# Designing a minibinder against prefoldin subunit 2

A phenylalanine on a short strand is the landmark of this site on dipteran prefoldin subunit 2. Beside it lie two helices, offering a hydrophobic patch and a run of acidic side chains.

Target: MSSEQIKNAKLIENEFQQLRNEQRNLVDNLGTLEMDLKEHKNVIETLKTVDPDRKCFRLIDGLLCERTVRVVMPQLIENKDLLEKNITKVTEDIIKKGEQINKYKQEHNIKFRGERAAGAGE

Starting minibinder: MKEEEIKKIFEKIYKKGKKIFEEFKKAIKKGGDDDEFKEFFDRFKSILKRARSLLIKLENSDDPDEPFLAFAKRLLRRLERMMALMGLLLISQ

This is the structural model for those sequences.
Amino acid sequence: MSSEQIKNAKLIENEFQQLRNEQRNLVDNLGTLEMDLKEHKNVIETLKTVDPDRKCFRLIDGLLCERTVRVVMPQLIENKDLLEKNITKVTEDIIKKGEQINKYKQEHNIKFRGERAAGAGE
Amino acid sequence: MKEEEIKKIFEKIYKKGKKIFEEFKKAIKKGGDDDEFKEFFDRFKSILKRARSLLIKLENSDDPDEPFLAFAKRLLRRLERMMALMGLLLISQ
């Protein structure tokens, strides 16, 4: 192989691995979004059974902010709705990335990892 | 401390964090006193601090396990989201 062919092969492999890393990051992000959505839904259902005028306190960096369940509930619902939208988008992005990876693999004749072409010959 | 021991401790710490969060959710319905909910938050904050410290140790090893680091960062982010929700909901009677 020429020096140019070796450099080109390395560039192709590096780009393929970048695409796979990007998909893995999207999948990891999706998992965190799904957990966060589940916990928001859980708390929302619990707070539906609590007096709306019950006091809540938020302690951040030494500041105590008084709130009520009535005030917090709309914020939780808005967060839940945003999480649902983000999950839809990330799911779409995972699918698009998968298509991009498959197209790149086909264009550069990259074999699927762990797969041997036993019936195809050499 | 060996890297495999640090990984095991990290996973145990994550499980402890989840357990504290589940106990917190059960207590929300009862509406315990301020000291009880502050205790849940303080315990969770300690868990998060330990998890961050262990992640730093894994990142600084001579040949870091990148797949495990990605996994650990994801679990750490999940703990951070749980703490954010807990901080929103320090409910008192």

All structures and binding effects here are computed, not measured.

The 93-residue binder starts with helix 3 against target D28 through V43, its C-terminal tail along the strand carrying target F57, and helix 1 near target E39. Mutations are always in the binder, and each mutant is compared with the reference, the best design so far.

## 1. P67->D/R81->T

The model calls this pair affinity-enhancing, and it becomes the reference. In helix 3, R81 gives up a salt bridge to target D36, which T81 only grazes, while D67 brushes target N21 and N25.

The binder also shifts. Its R78 takes over the salt bridge, F41 meets target L64, R74 reaches target N29, and L90 loses its backbone hydrogen bond to target F57. The gain may come from this reseating, and neither mutation can claim it alone.

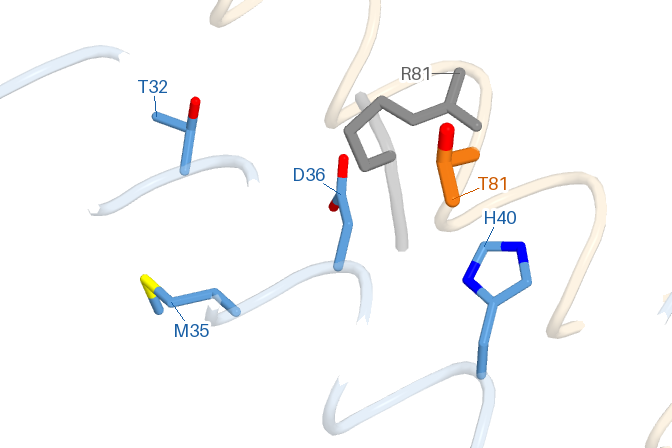
R81->T near target T32, M35, D36 and H40, with the old side chain gray, the new one orange and target residues blue. Only one of the repeated predictions is pictured each time, with dashes for its possible hydrogen bonds; a bond that most other predictions lack is treated as absent in the text.

## 2. E66->K/L88->I

Expect this mutant to bind much less tightly; no reliable pose emerges. Binder E66 has no steady contact, whereas L88, late in helix 3, rests on target V72 and L76 and hydrogen-bonds to F57 through the backbone. Isoleucine branches closer to the backbone and may fit poorly, though the charge reversal could also matter.

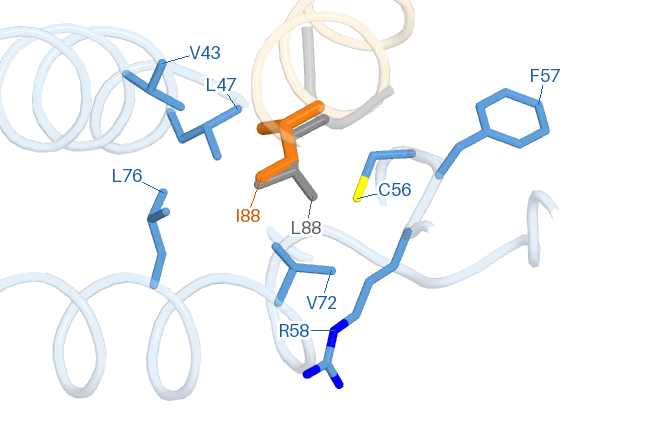
L88->I among target V43, L47, F57, V72 and L76.

## 3. L88->I/I91->N

These mutations are predicted to destabilize the complex severely, again leaving its geometry uncertain. In the reference's tail, I91 lies against target L47, V50 and R54, a largely greasy spot that should suit asparagine poorly. L88->I recurs, but still with a partner, so its own cost is unknown.

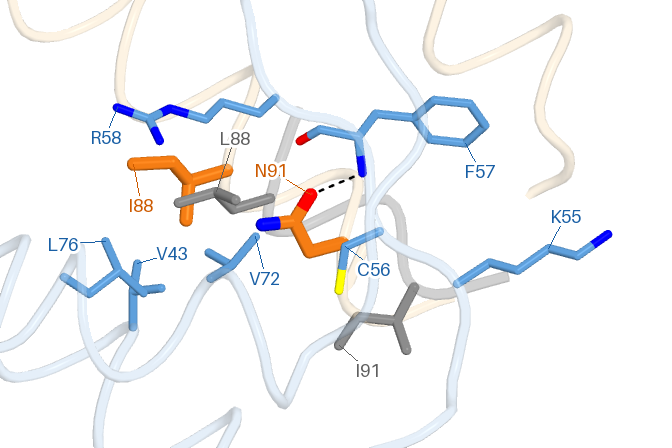
L88->I/I91->N with target V43, C56, F57, V72 and L76.

## 4. K18->M/L90->F

This mutant is modelled as strongly affinity-lowering, with no dependable placement. Binder K18 in helix 1 has no lasting target contact, while L90 leans on target F57. Pairing aromatic rings sounds attractive, but the tail may lack room for a rigid ring.

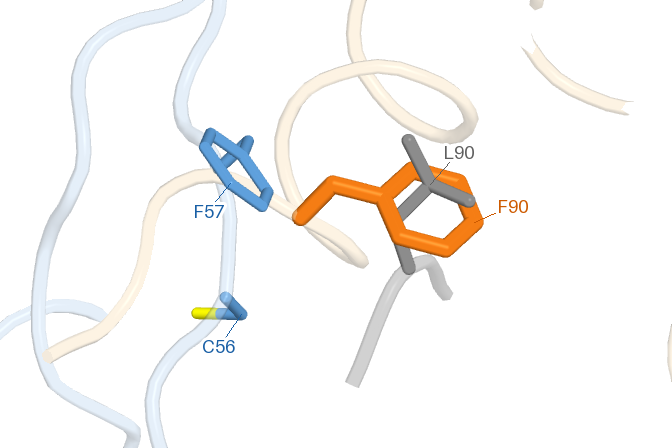
L90->F, overlaid on the earlier pose, beside target C56 and F57.

## 5. F21->M/I91->L

Predicted affinity drops sharply, and the model cannot settle on a pose. Binder F21 normally lies against target E39, and I91 against target L47 and V50. Both replacements stay hydrophobic, so shape may matter at one or both positions.

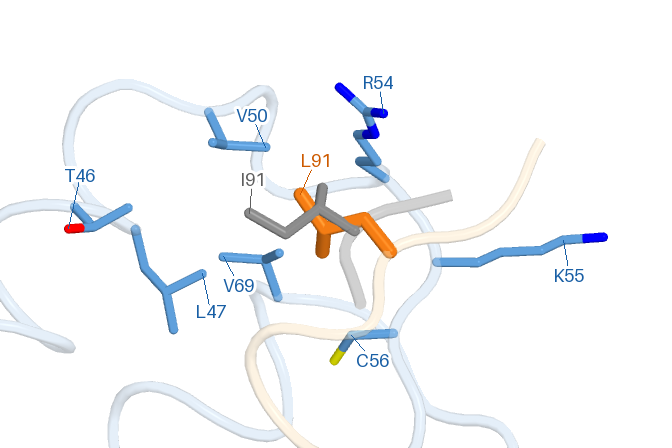
I91->L near target L47, V50, R54 and C56.

## 6. G87->A/L90->M

The computed effect on binding is favorable, and both mutations carry forward. Binder A87 keeps glycine's backbone hydrogen bond to target F57 and adds packing against it, while M90 retains the contact L90 had there. Alanine plausibly fills a small gap and steadies the end of helix 3, but flexible methionine may contribute too.

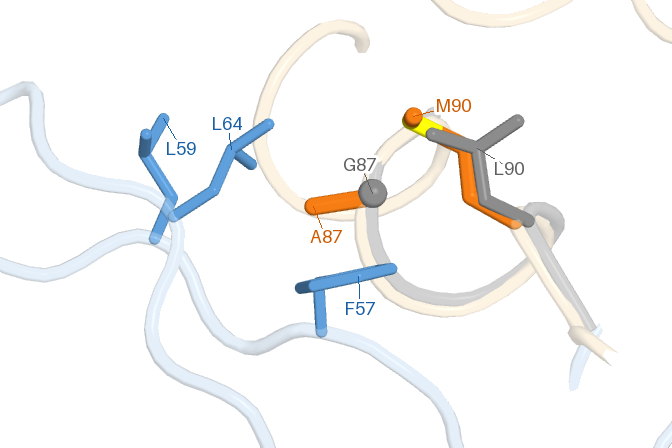
G87->A/L90->M beside target F57, L59 and L64.

## 7. K45->R/M83->Q

The model calls this an affinity-reducing change, so the reference stays. In helix 2, R45 loses lysine's faint touch on target G62. Binder Q83 still meets target L59, but an amide is probably a poorer partner for leucine than methionine is. Binder S92 also loses a hydrogen bond to target R54.

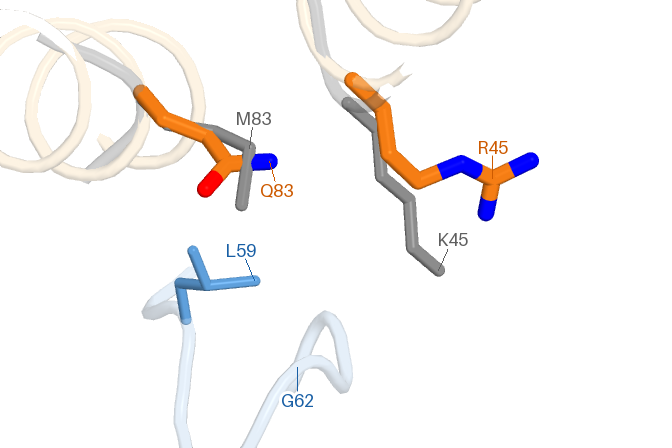
K45->R/M83->Q near target L59 and G62.

## 8. L89->F/Q93->N

Binding is expected to be much weaker. Binder F89 keeps leucine's contacts with target V43 and T46, adding L47 and a backbone hydrogen bond to R54, while N93 loses a light touch on R54.

Yet binder S92, though now against target F57, loses its hydrogen bonds to R54 and K55, and T81 leaves target D36. The larger ring may win local contacts by dislodging the tail.

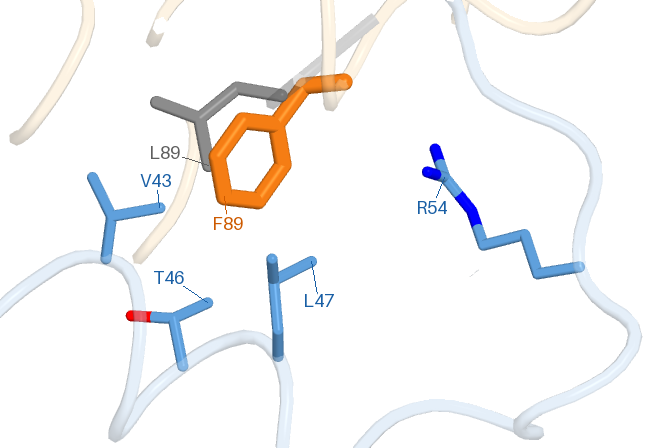
L89->F among target V43, T46, L47 and R54.

## 9. F41->H/R74->K

The prediction is a heavily destabilized complex without a trustworthy pose. In the reference, F41 covers target L64, and R74 lies against target D28 and N29, forming a salt bridge with D28. Histidine is more polar than phenylalanine, and lysine lacks arginine's broad hydrogen-bonding head, so either could be responsible.

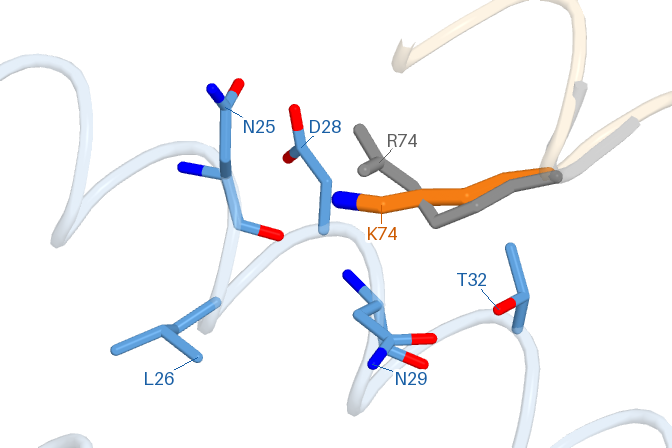
R74->K, overlaid on the earlier pose, near target D28, N29 and T32.

## 10. M90->Q/Q93->K

This pair comes out as strongly affinity-lowering in the model, with no convincing pose. Glutamine makes the binder's contact with target F57 more polar, and K93 puts a positive charge near target R54. Both are plausible liabilities.

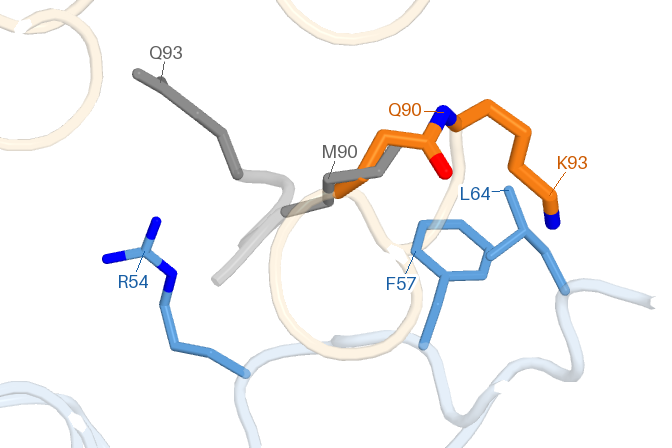
M90->Q/Q93->K, overlaid on the earlier pose, with target R54, F57 and L64.

## 11. D67->E/L89->Q

Predicted affinity falls a long way. Binder E67 remains peripheral, skimming target N21 and N25. Binder Q89 holds target V43 but loses T46, and R74 loses its salt bridge to target D28. A polar amide on this hydrophobic patch is the likelier problem.

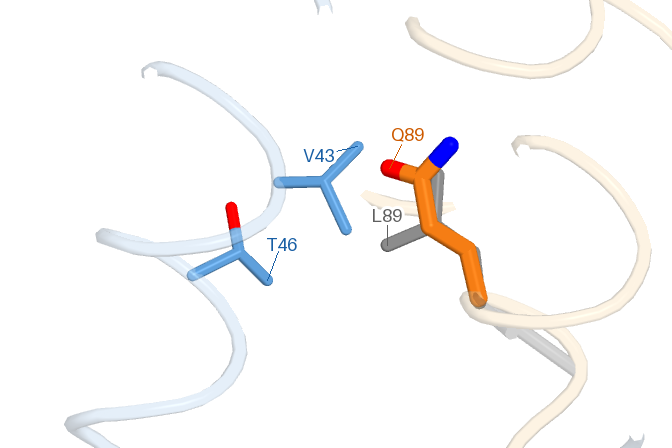
L89->Q beside target V43 and T46.

## 12. R78->Y/S92->L

The modelled effect is very detrimental, and no pose is reliable. Binder R78 lies across target T32 and M35 and pairs with D36, a charge interaction tyrosine cannot supply. Binder S92 bonds to target R54 and K55 through its backbone, which leucine could in principle also do.

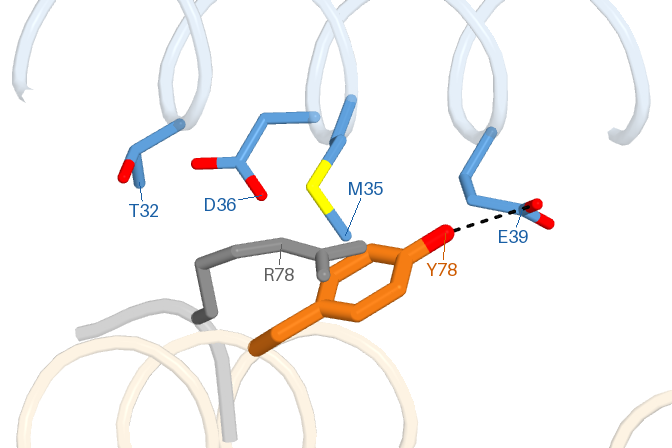
R78->Y near target T32, M35, D36 and E39.

## 13. R78->L/S92->W

This change is predicted to reduce affinity. Binder L78 touches target M35 and D36 but gives up T32 and the salt bridge. Binder W92 loses serine's backbone hydrogen bonds and merely grazes target R54, suggesting that the bulky ring sits badly along the strand.

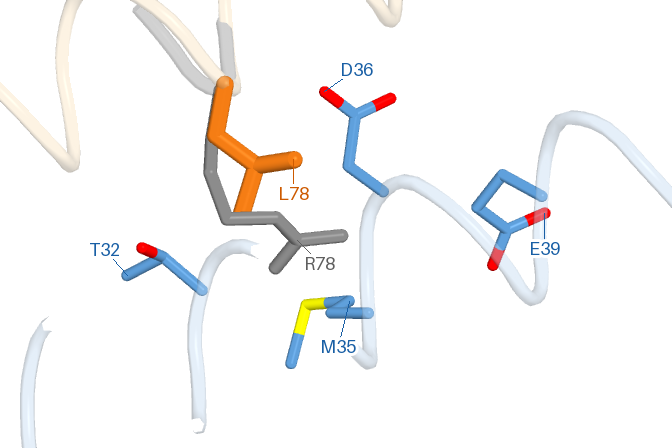
R78->L near target T32, M35, D36 and E39.

## 14. D67->S/L85->H

The binder is expected to hold less tightly. Its S67 loses a marginal contact with target N25. In helix 3, H85 keeps leucine's contacts with target E39, H40 and V43 and adds a hydrogen bond to H40. Binder L88 gains target V43, but T81 slips off D36. The new bond may not repay the cost of burying a polar ring.

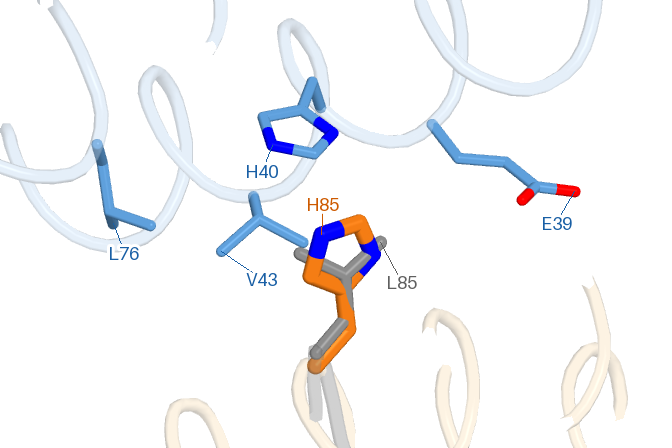
L85->H among target E39, H40, V43 and L76.

## 15. F21->D/R78->Y

The calculation has this pair greatly destabilizing the complex. Binder D21 replaces packing on target E39 with a like charge beside it. Binder Y78 keeps target T32 and M35 but has no salt bridge, and R74 loses packing on target D28. Both mutations look electrostatically unhelpful, even though binder E22 moves clear of E39.

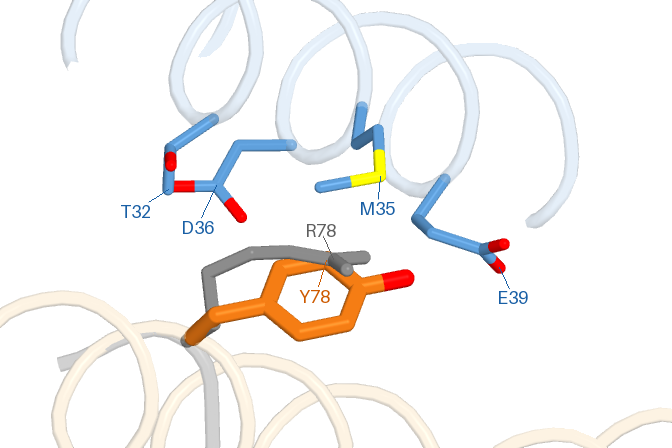
R78->Y beside target T32, M35, D36 and E39.

## 16. A84->Y/S92->I

This mutant is modelled as affinity-enhancing and becomes the reference. Binder A84 scarcely reaches target L59, whereas Y84 extends from helix 3 to hydrogen-bond with target N79. Binder I92 loses the bond to target R54, keeps the backbone bond to K55, and packs against K55 and F57.

Isoleucine's branching favors an extended backbone, which might distinguish it from the leucine and tryptophan tried here. Each came with a different partner, however, so that remains an inference.

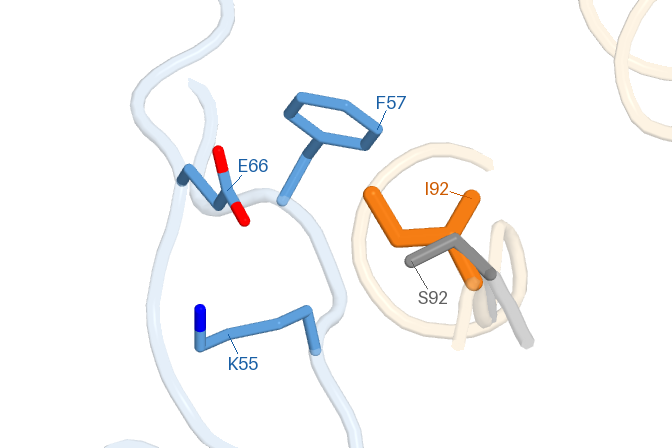
S92->I alongside target K55, F57 and E66.

## 17. K45->W/I91->R

Predicted affinity plunges, leaving no credible pose. Binder K45 only skims target G62, so tryptophan has no obvious pocket to fill. Binder R91 would bring charge to target L47 and V50, next to the positive R54.

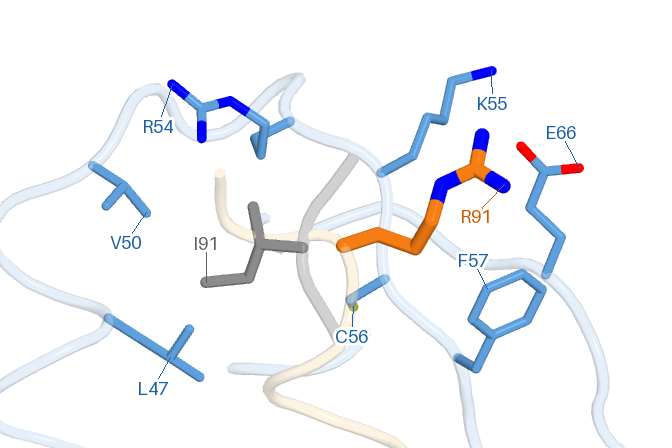
I91->R near target L47, V50, R54 and C56.

## 18. L85->Y/L88->V

The computed effect is strongly detrimental. Binder Y85 keeps leucine's contacts and adds hydrogen bonds to target H40 and the D36 backbone. Binder V88 keeps its contacts and adds target L47. Elsewhere, Y84 gains target L76, while T81 leaves D36, as it does with H85. These contacts do not explain so large a loss.

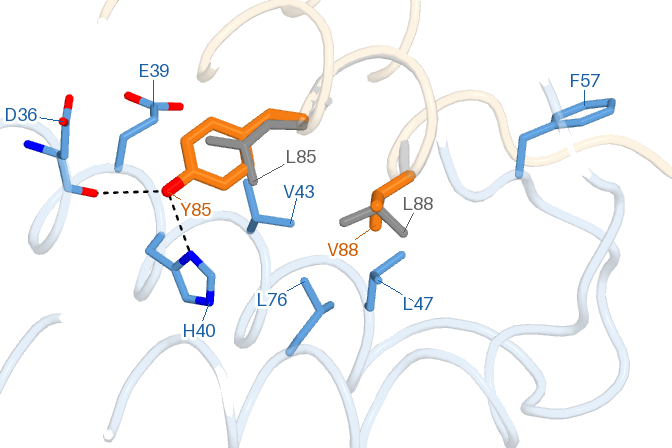
L85->Y/L88->V with target D36, E39, H40, V43, L47, F57 and L76.

## 19. K45->W/R78->H

The model sees a large loss of affinity and no firm pose. In this reference, R78 rests on target T32 and M35 without its earlier salt bridge. Shorter, mostly neutral histidine may cover that surface poorly, but W45 could also be responsible.

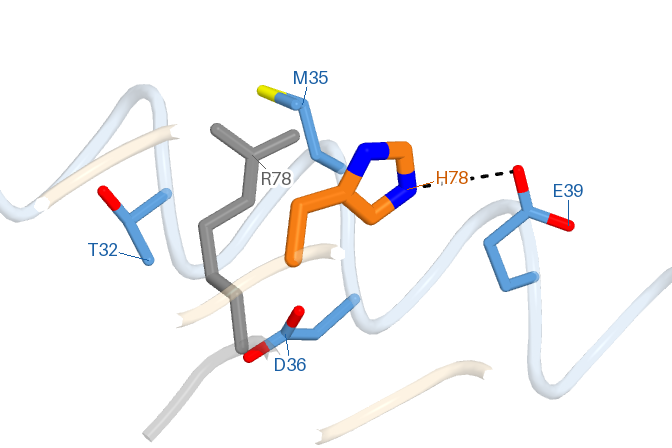
R78->H near target T32, M35, D36 and E39.

## What the target wants

The best design is mutant 16, carrying P67->D/R81->T/A84->Y/G87->A/L90->M/S92->I. It is predicted to bind far better than the start, with a confidently modelled interface.

Final sequence: MKEEEIKKIFEKIYKKGKKIFEEFKKAIKKGGDDDEFKEFFDRFKSILKRARSLLIKLENSDDPDEDFLAFAKRLLRRLETMMYLMALLMIIQ

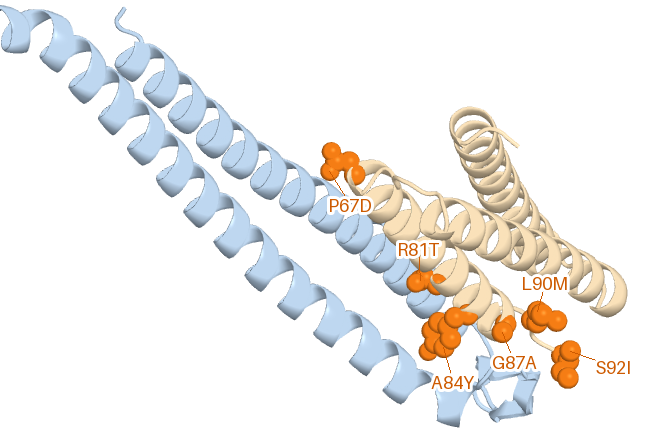
The final complex, with the target pale blue, the binder pale orange and side chains that differ from the start as orange spheres.

Every mutation comes paired, so single-position preferences are inferred. The predictions favor a snug hydrophobic fit from the end of helix 3 into the tail. Binder L85, L88 and L89 cover the patch around target V43 and L76, and I91 sits against L47 and V50. Small A87, flexible M90 and branched I92 surround target F57, while binder positions 87, 88 and 92 hydrogen-bond to the strand's backbone.

Around that core, the predictions favor binder F41 and M83 against target L64 and L59, and Y84 reaching target N79. Along the acidic helix, they favor arginines at binder 74 and 78, a compact T81, and F21 and K25 beside target E39.

They disfavor polar or charged side chains at binder 89 to 91, rings at 85, 89 and 90, and an acid at 21. Even conservative swaps at 88 and 91 appear only in much poorer mutants, and extra hydrogen bonds do not guarantee better predicted binding.